Mutating a nanobody against an HTH arsR-type domain-containing protein

Target: MTTATQPSKAASDDACCSTASEGGLSEEAAEQVASLLKALADPVRLRLYSAIAARGEEVCVCDIPDVGVAQPTVSHHLRKLRDAGLVDCERRGTWVYYWAVPEALNAARDFMSGNAPGA

Starting nanobody, numbered sequentially like the target: QVQLVESGGGSVQPGESLRLSCQASGRSIKFPSMAWYRQAPGKQRELVARINKVGIARYGDSAWGRFTISRDNTRNTVYLQMTSLNVEDTAVYYCNGLYFRGDDDDEADDYWGRGTQVTVSS

Predicted starting complex, target first:
């Protein structure tokens, strides 16, 4: 824990009370948006996400379109999407079913469009 | 080994509230998604609510507007706050988590709790 020397004694009296807390993303919002962008910053993951989202419904993992990579690599990319909250899943018998969670993109979409959080 | 343990069930009157909790025990294992299901006598198990790793929730039709799912990653616990309970909510409520041992989807295991009984009677 840094209870110590943040540059609280910067050039101005209010340097510790930066405008970033008023006009920018909060620390939590920035982490959320960055996590989403990192998860989609891969052509394979973009294609996988878009293919799942285009179904408009739940899709068996066995029916997820081949996007030009081997199956173990697909599983790795699905985990990245799951960890970011962009897809969710449920086991039904032998198979795992996936669906897109478009609500997870709201924070990133609002940020990229220039809308303030909460607008 | 991972175990899911539900608590908070019981008997209540219509209109009352209950809060169920489900704690994941065992070595530090994070579930990407956790859910509550319920099964009334003579009916099939149905989804009540699910919550993913980042806290986005979805609700089954039976829970809409009355139940809230939440999770506490510090305690490895998921909660179901049930309000405005009615007789049709009488069921055994099960906690569920899907655990992936690696990246491969074939290595995904369902974990189910033993269930906790909720009884709503006038």
């Amino acid at each position: 824990m840094t209870t110590a020397t943040q540059p609280s004694k910067a050039a101005s009296d209010d340097a510790c009370c930066s405008t970033a807390s008023e006009g920018g993303l909060s620390e939590e919002a920035a982490e959320q948006v960055a996590s989403l962008l990192k998860a989609l910053a891969d052509p394979v993951r973009l294609r996988l996400y878009s293919a799942i989202a285009a179904r408009g419904e739940e899709v068996c993992v066995c029916d997820i379109p081949d996007v030009g990579v081997a199956q173990p690599t697909v599983s790795h990319h699905l985990r990245k999407l799951r960890d970011a909250g962009l897809v969710d899943c449920e086991r039904r018998g032998t198979w795992v079913y996936y669906w897109a969670v478009p609500e997870a993109l709201n924070a990133a979409r609002d940020f990229m469009s220039g809308n303030a959080p909460g607008a | 080994q991972v175990q899911l343990v539900e608590s908070g069930g019981g008997s209540v009157q219509p209109g009352e509230s209950l809060r169920l909790s489900c704690q994941a025990s065992g070595r530090s294992i994070k579930f990407p998604s956790m859910a509550w299901y319920r099964q009334a006598p003579g009916k099939q198990r149905e989804l009540v609510a699910r919550i993913n790793k980042v806290g986005i929730a979805r609700y089954g039709d039976s829970a809409w507007g009355r139940f809230t799912i939440s999770r506490d990653n510090t305690r490895n616990t998921v909660y179901l706050q049930m309000t405005s309970l009615n007789v049709e909510d009488t069921a055994v409520y099960y906690c569920n988590g899907l655990y992936f041992r690696g990246d491969d989807d074939d290595e995904a295991d369902d974990y189910w709790g033993r269930g906790t009984q909720v009884t709503v009677s006038s």

All structures and binding outcomes here are computed predictions rather than measurements.

1. Should P to W at position 32, V to W at 54 and D to Y at 103 be avoided together? Result: Yes, predicted binding drops sharply. In the parent sequence, P32 (CDR1) grazes target R82, and V54 (CDR2) rests on target G85. D103 (CDR3) hydrogen-bonds to target H76 and forms a salt bridge with target R79. Three bulky rings may crowd these sites, but the mutant has no reliable pose to show it.

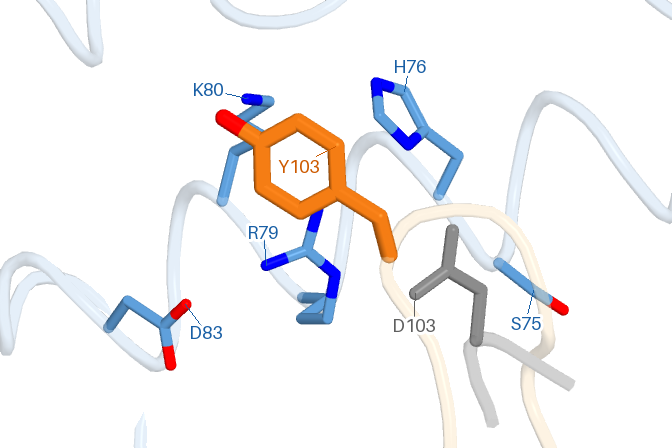
D to Y at 103, overlaid on the parent's pose near target H76 and R79, with the old side chain gray, the new orange and target residues blue. Dashes in these pictures mark polar contacts in a single prediction; the text follows the consensus of the predictions, so the two can differ.

2. Does the mutant with S to D at position 33, R to K at 58 and F to Q at 100 gain or lose affinity? Result: It loses much of its predicted affinity and cannot be placed with confidence. The parent's S33 hydrogen-bonds to target D88, which an aspartate might repel. Glutamine also gives up the ring that F100 lays against target R82 and C89. Binder R58 only brushes target W99.

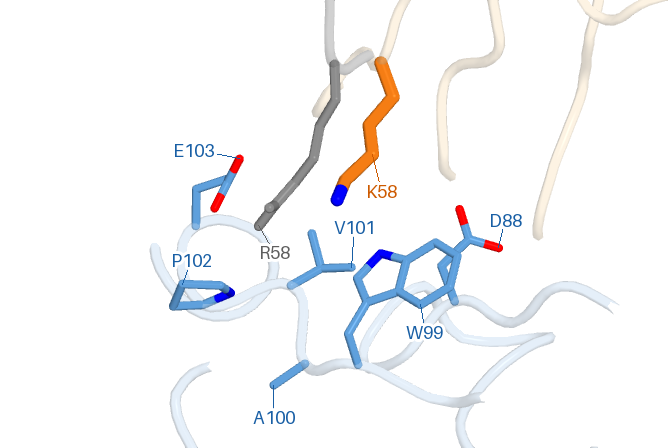
R to K at 58, near target D88 and W99.

3. Good or bad for binding: L to I at position 98 with D to E at 109? Result: Good, by prediction, and this mutant becomes the parent sequence. In CDR3, L98 lies against target E90, whereas I98 meets C89, R91 and V96 on the target's strands. E109 skims target R91, where D109 has no lasting contact, and binder R58 settles against target W99. Isoleucine's branched shape may fit the strands better, though neither mutation is tested alone.

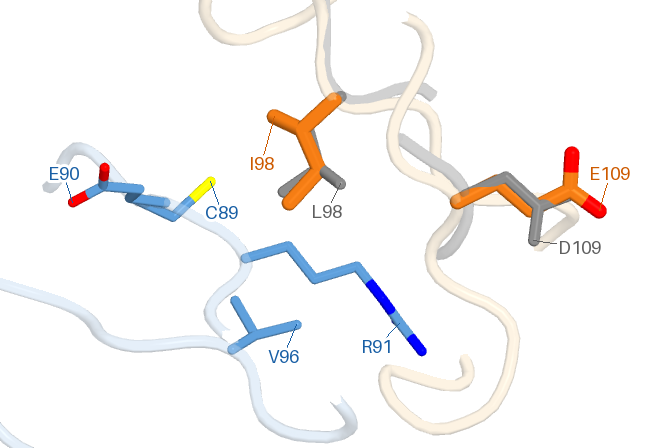
L to I at 98 and D to E at 109, with target C89, E90, R91 and V96.

4. Should N to V at position 52 with I to Y at 56 be avoided? Result: Yes, modelled binding falls steeply. In CDR2, valine touches target D88 and V101 but cannot make N52's hydrogen bond to the target G85 backbone. Y56 bonds to the target E103 backbone, yet loses I56's contact with target V101. Binder R50 switches its salt bridge from target E90 to D88, and binder K53 loses its bridge to target D83. The new contacts apparently do not repay this disruption.

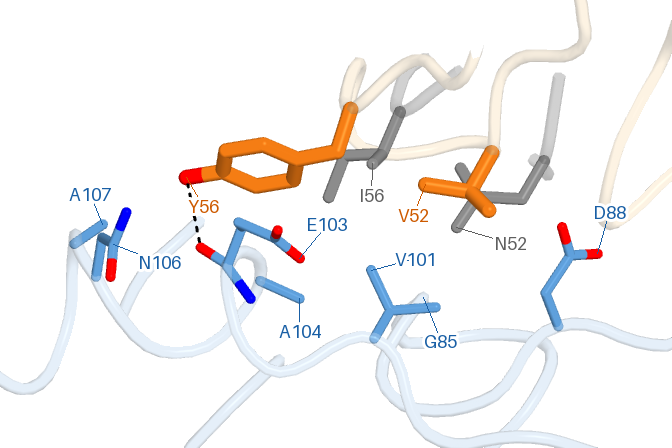
I to Y at 56 and N to V at 52, with target G85, D88, V101 and E103.

5. Is affinity gained or lost with R to Q at position 58 and D to S at 103? Result: A great deal is predicted to be lost, and no dependable pose emerges. The parent's R58 now pairs with target E58 and lies on W99, while its D103 engages target S75, H76 and R79. Both replacements are neutral and cannot form salt bridges, but their separate costs are unknown.

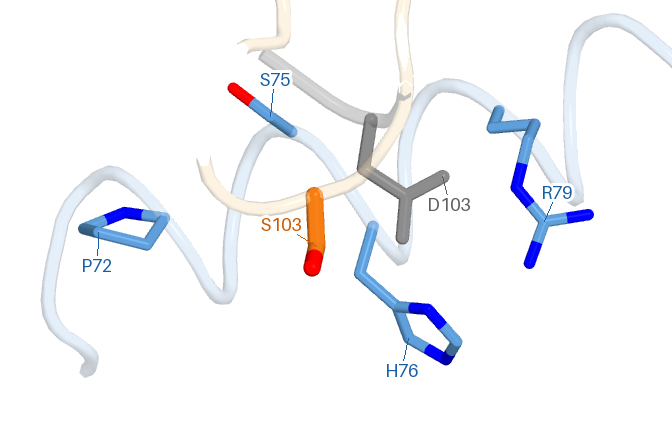
D to S at 103, overlaid on the parent's pose near target S75, H76 and R79.

6. Good or bad for binding: R to E at position 50 with D to S at 103? Result: Very bad in the prediction, with no convincing placement. Binder R50, in CDR2, forms a salt bridge with target E90, bonds to the C89 backbone and leans on W99. Reversing its charge probably brings repulsion from target E90, although S103 may contribute too.

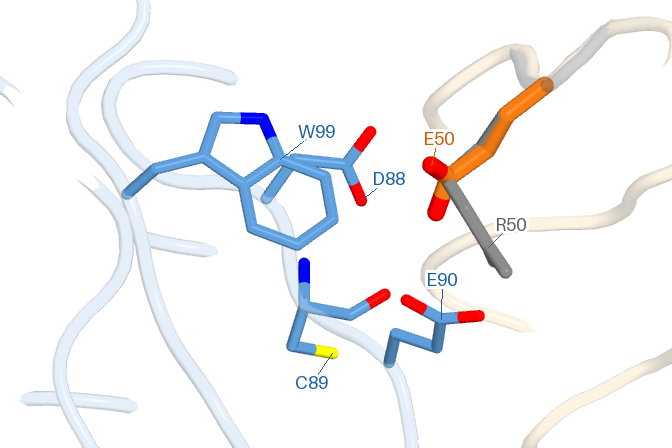
R to E at 50, overlaid on the parent's pose near target D88, C89, E90 and W99.

7. Should P to Q at position 32, I to M at 56 and D to T at 110 be avoided together? Result: Yes, computed binding is far weaker. Q32 adds a hydrogen bond to the target R82 backbone, and M56 keeps I56's partners, target V101, E103 and A104. However, T110 hardly reaches target R91, against which D110 rests, and binder R50 loses its bond to target C89. These modest changes do not fully explain the drop.

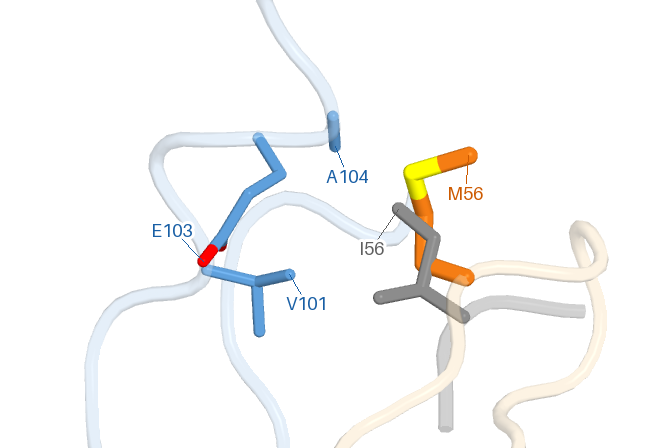
I to M at 56, with target V101, E103 and A104.

8. Does affinity rise or fall with I to V at position 98, D to L at 105 and D to Q at 110? Result: Predicted affinity falls a long way, leaving the pose uncertain. The parent's D105, in CDR3, forms a salt bridge with target R82, hydrogen-bonds to target Y98 and touches target V61. Leucine can make neither polar link. Valine also shortens the binder's reach toward the target strands, and Q110 removes a negative charge beside target R91.

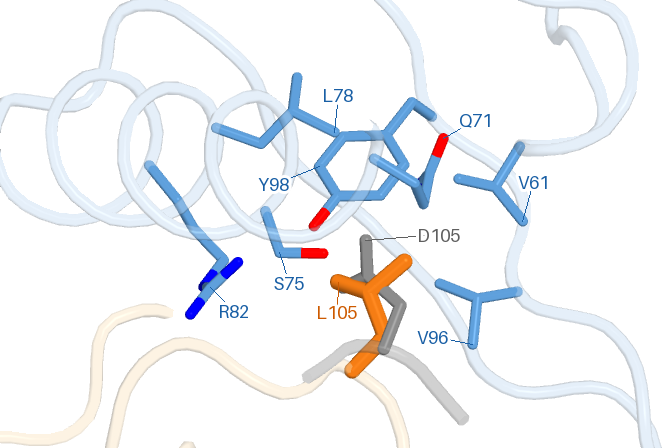
D to L at 105, near target V61, R82 and Y98.

9. Good or bad for binding: D to M at position 105 with D to E at 110? Result: Bad, by a wide predicted margin. M105 nestles among target V61, V74, S75 and L78 but gives up D105's links to target R82 and Y98. E110 stays against target R91, while binder R50 loses its bond to target C89. Nonpolar packing seems a poor substitute for those links, though E110 may share the blame.

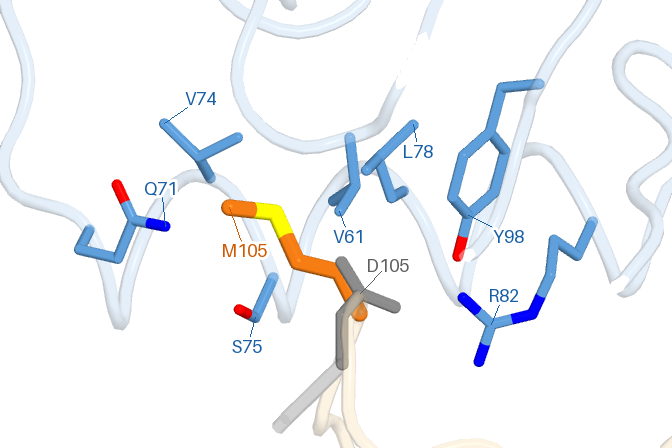
D to M at 105, with target V61, L78, R82 and Y98.

10. Should S to T at position 33 with D to G at 103 be avoided? Result: Yes, binding is expected to weaken greatly. T33 keeps serine's hydrogen bond to target D88 and adds packing there, but G103 lets go of the target helix bearing S75, H76 and R79. Binder R50 and R58 also lose their links to target C89 and E58, respectively. Glycine may loosen CDR3, or threonine's extra methyl may shift the fit.

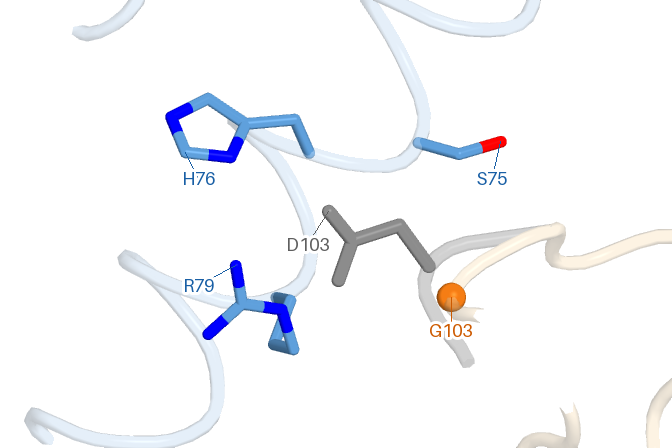
D to G at 103, near target S75, H76 and R79.

11. Does the mutant with P to L at position 32, F to I at 100 and D to E at 110 gain or lose affinity? Result: It loses heavily in the model and finds no trustworthy pose. The parent's P32 and F100 both press on target R82, with F100 also covering target C89 and V96. Isoleucine may be unable to replace that broad ring, but L32 and the longer acid beside target R91 could also matter.

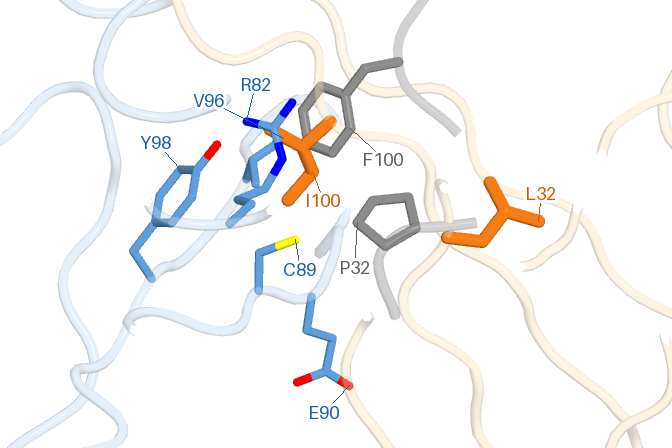
F to I at 100 and P to L at 32, overlaid on the parent's pose near target R82, C89 and V96.

12. Good or bad for binding: S to V at position 33 with D to L at 103? Result: Very bad, as predicted binding goes, and the pose is unresolved. Valine lacks the hydroxyl that S33 offers target D88, and leucine puts a greasy side chain where D103 meets polar target S75, H76 and R79. Either mismatch could be responsible.

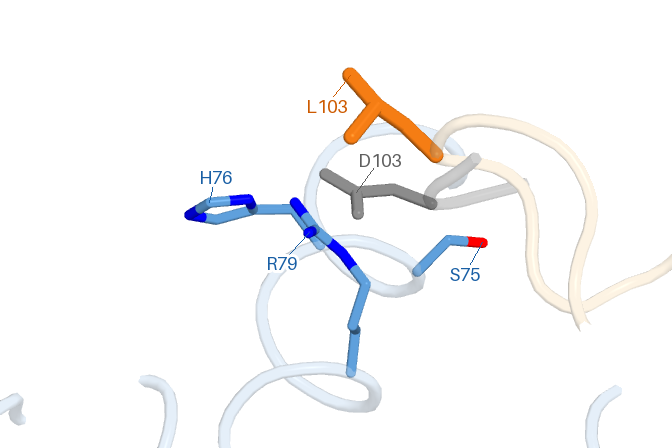
D to L at 103, near target S75, H76 and R79.

13. Should R to T at position 58 with D to F at 105 be avoided? Result: Yes, predicted binding drops far, with no credible pose. Threonine is short and uncharged, so it cannot reproduce R58's salt bridge to target E58. Phenylalanine likewise cannot supply D105's polar links to target R82 and Y98. Losing both anchors plausibly explains the decline.

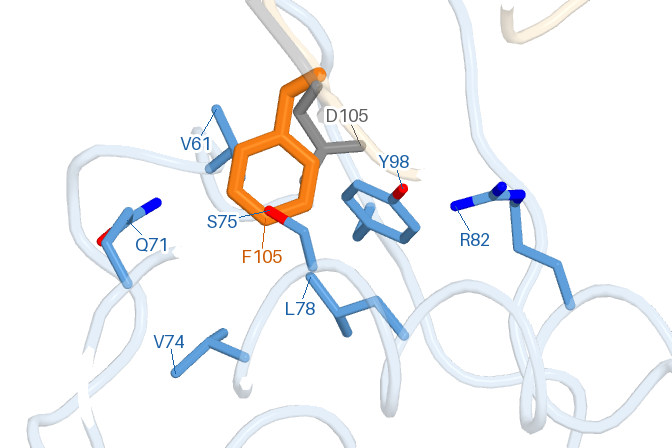
D to F at 105, near target V61, R82 and Y98.

14. Is affinity gained or lost with D to H at both positions 103 and 104? Result: Neither; predicted affinity is about the same, and the parent sequence stays. H103 only grazes target S75, giving up D103's bonds to target S75, H76 and R79. H104 rests on target P72, whereas D104 just brushes S75. This suggests that D103's bonds are dispensable, or that the new contact offsets their loss.

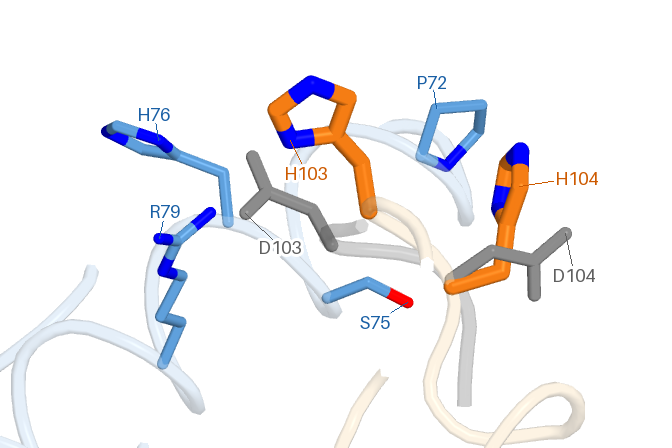
D to H at 103 and 104, with target P72, S75, H76 and R79.

15. Good or bad for binding: S to H at position 33 with D to Q at 105? Result: Bad; modelled binding is much weaker and the placement is unreliable. Histidine may be too large for serine's spot beside target D88. Glutamine can hydrogen-bond, but lacks the charge with which D105 holds target R82, so polarity alone may not suffice there.

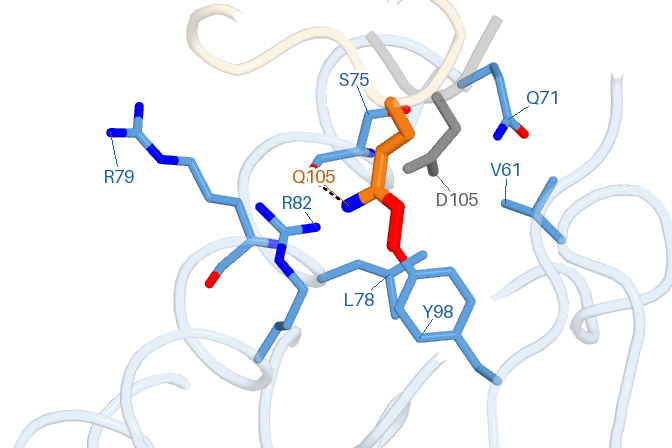
D to Q at 105, near target R82 and Y98.

16. Should R to Q at position 58 with D to E at 110 be avoided? Result: Yes, computed binding declines steeply, and no firm pose is found. Q58 forfeits the charge pairing with target E58, while E110 keeps its charge but lengthens the side chain at target R91. Both mutations appear in other weakened mutants, so neither can be singled out.

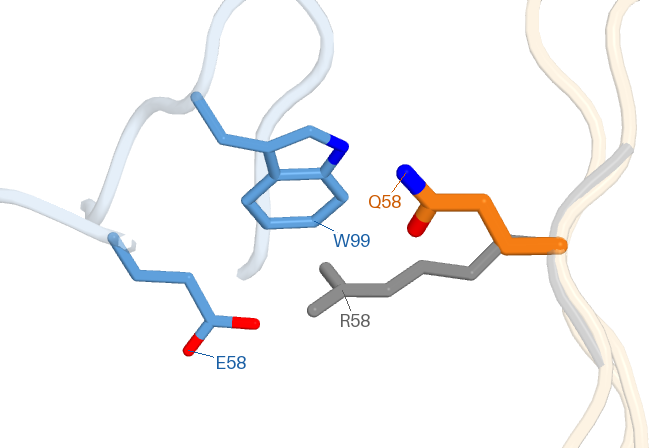
R to Q at 58, overlaid on the parent's pose near target E58 and W99.

17. Does affinity rise or fall with D to Y at position 103, A to T at 108 and E to D at 109? Result: It is predicted to fall sharply, with the pose in doubt. The parent's A108 bonds through its backbone to target R91, which E109 lightly touches. A branched threonine might disturb that bond, and tyrosine might fit poorly where D103 meets target H76 and R79.

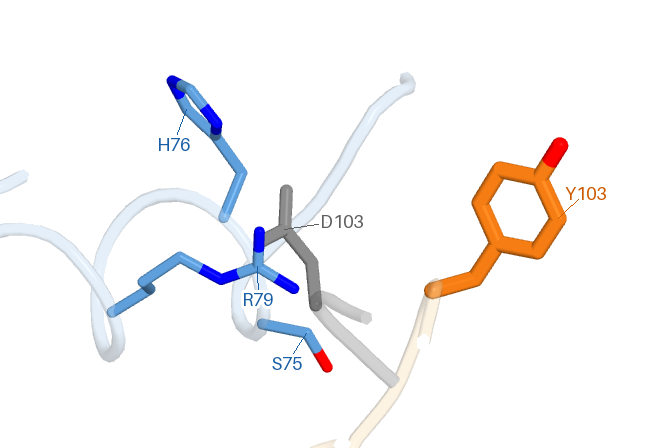
D to Y at 103, near target S75, H76 and R79.

18. Good or bad for binding: P to D at position 32, D to R at 103 and D to S at 104? Result: Good, according to the prediction, and this mutant replaces the parent sequence. D32 turns proline's simple contact with target R82 into a salt bridge, despite lying near the like-charged target D83. R103 keeps only the backbone hydrogen bond to target S75, and S104 brushes S75 as D104 does. Binder I98 loses touch with target R91. The new bridge may drive the gain, but no mutant isolates it.

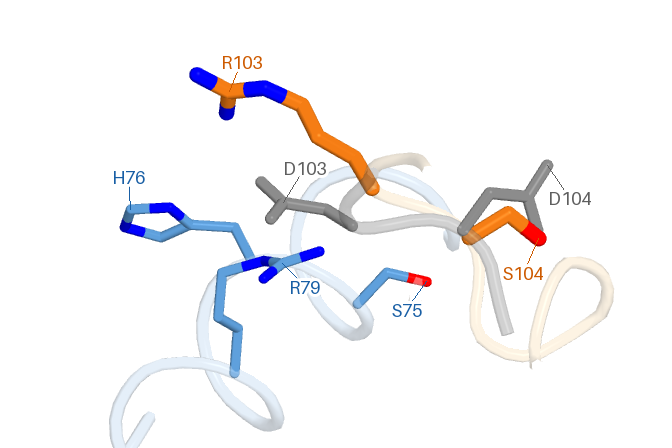
D to R at 103 and D to S at 104, with target S75, H76 and R79.

The best design overall is mutant 18, which also carries both mutations of mutant 3. It is predicted to bind far better than the starting nanobody, with moderate confidence in its modelled interface.

Final sequence: QVQLVESGGGSVQPGESLRLSCQASGRSIKFDSMAWYRQAPGKQRELVARINKVGIARYGDSAWGRFTISRDNTRNTVYLQMTSLNVEDTAVYYCNGIYFRGRSDDEAEDYWGRGTQVTVSS

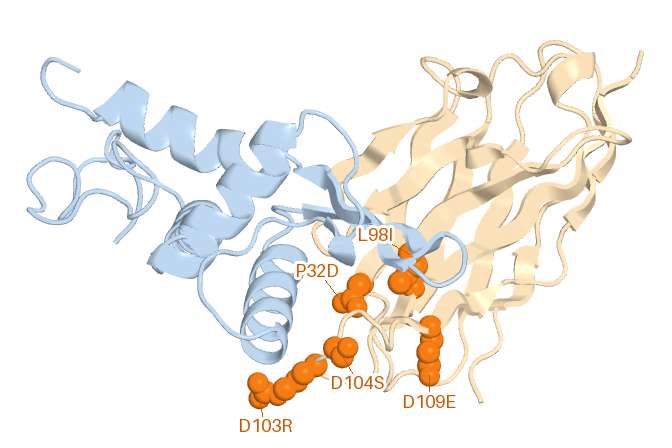
The final complex, with the target pale blue, the binder pale orange and side chains that differ from the start as orange spheres.

What does this target want from a binder? Because mutations always come in groups, preferences at single positions are inferences. The predictions favor matched charges: binder D32 and D105 at target R82, binder R50 at target E90, binder K53 at target D83, and binder R58 at target E58. They favor hydrogen bonds from a small S33 to target D88, from N52 to the target G85 backbone, and from framework Y37 to target E90. For packing, they favor binder I98 and F100 on the strands around target C89, and binder I56 against target V101, E103 and A104. Binder D110 and the A108 backbone hold target R91.

Binder position 103 need not be acidic: histidine and arginine each appear, alongside a change at 104, in mutants predicted to match or beat their parent. The predictions argue against reversing the charge at binder position 50, replacing S33, R58, F100, D105 or D110, and trading polar anchors for nonpolar bulk.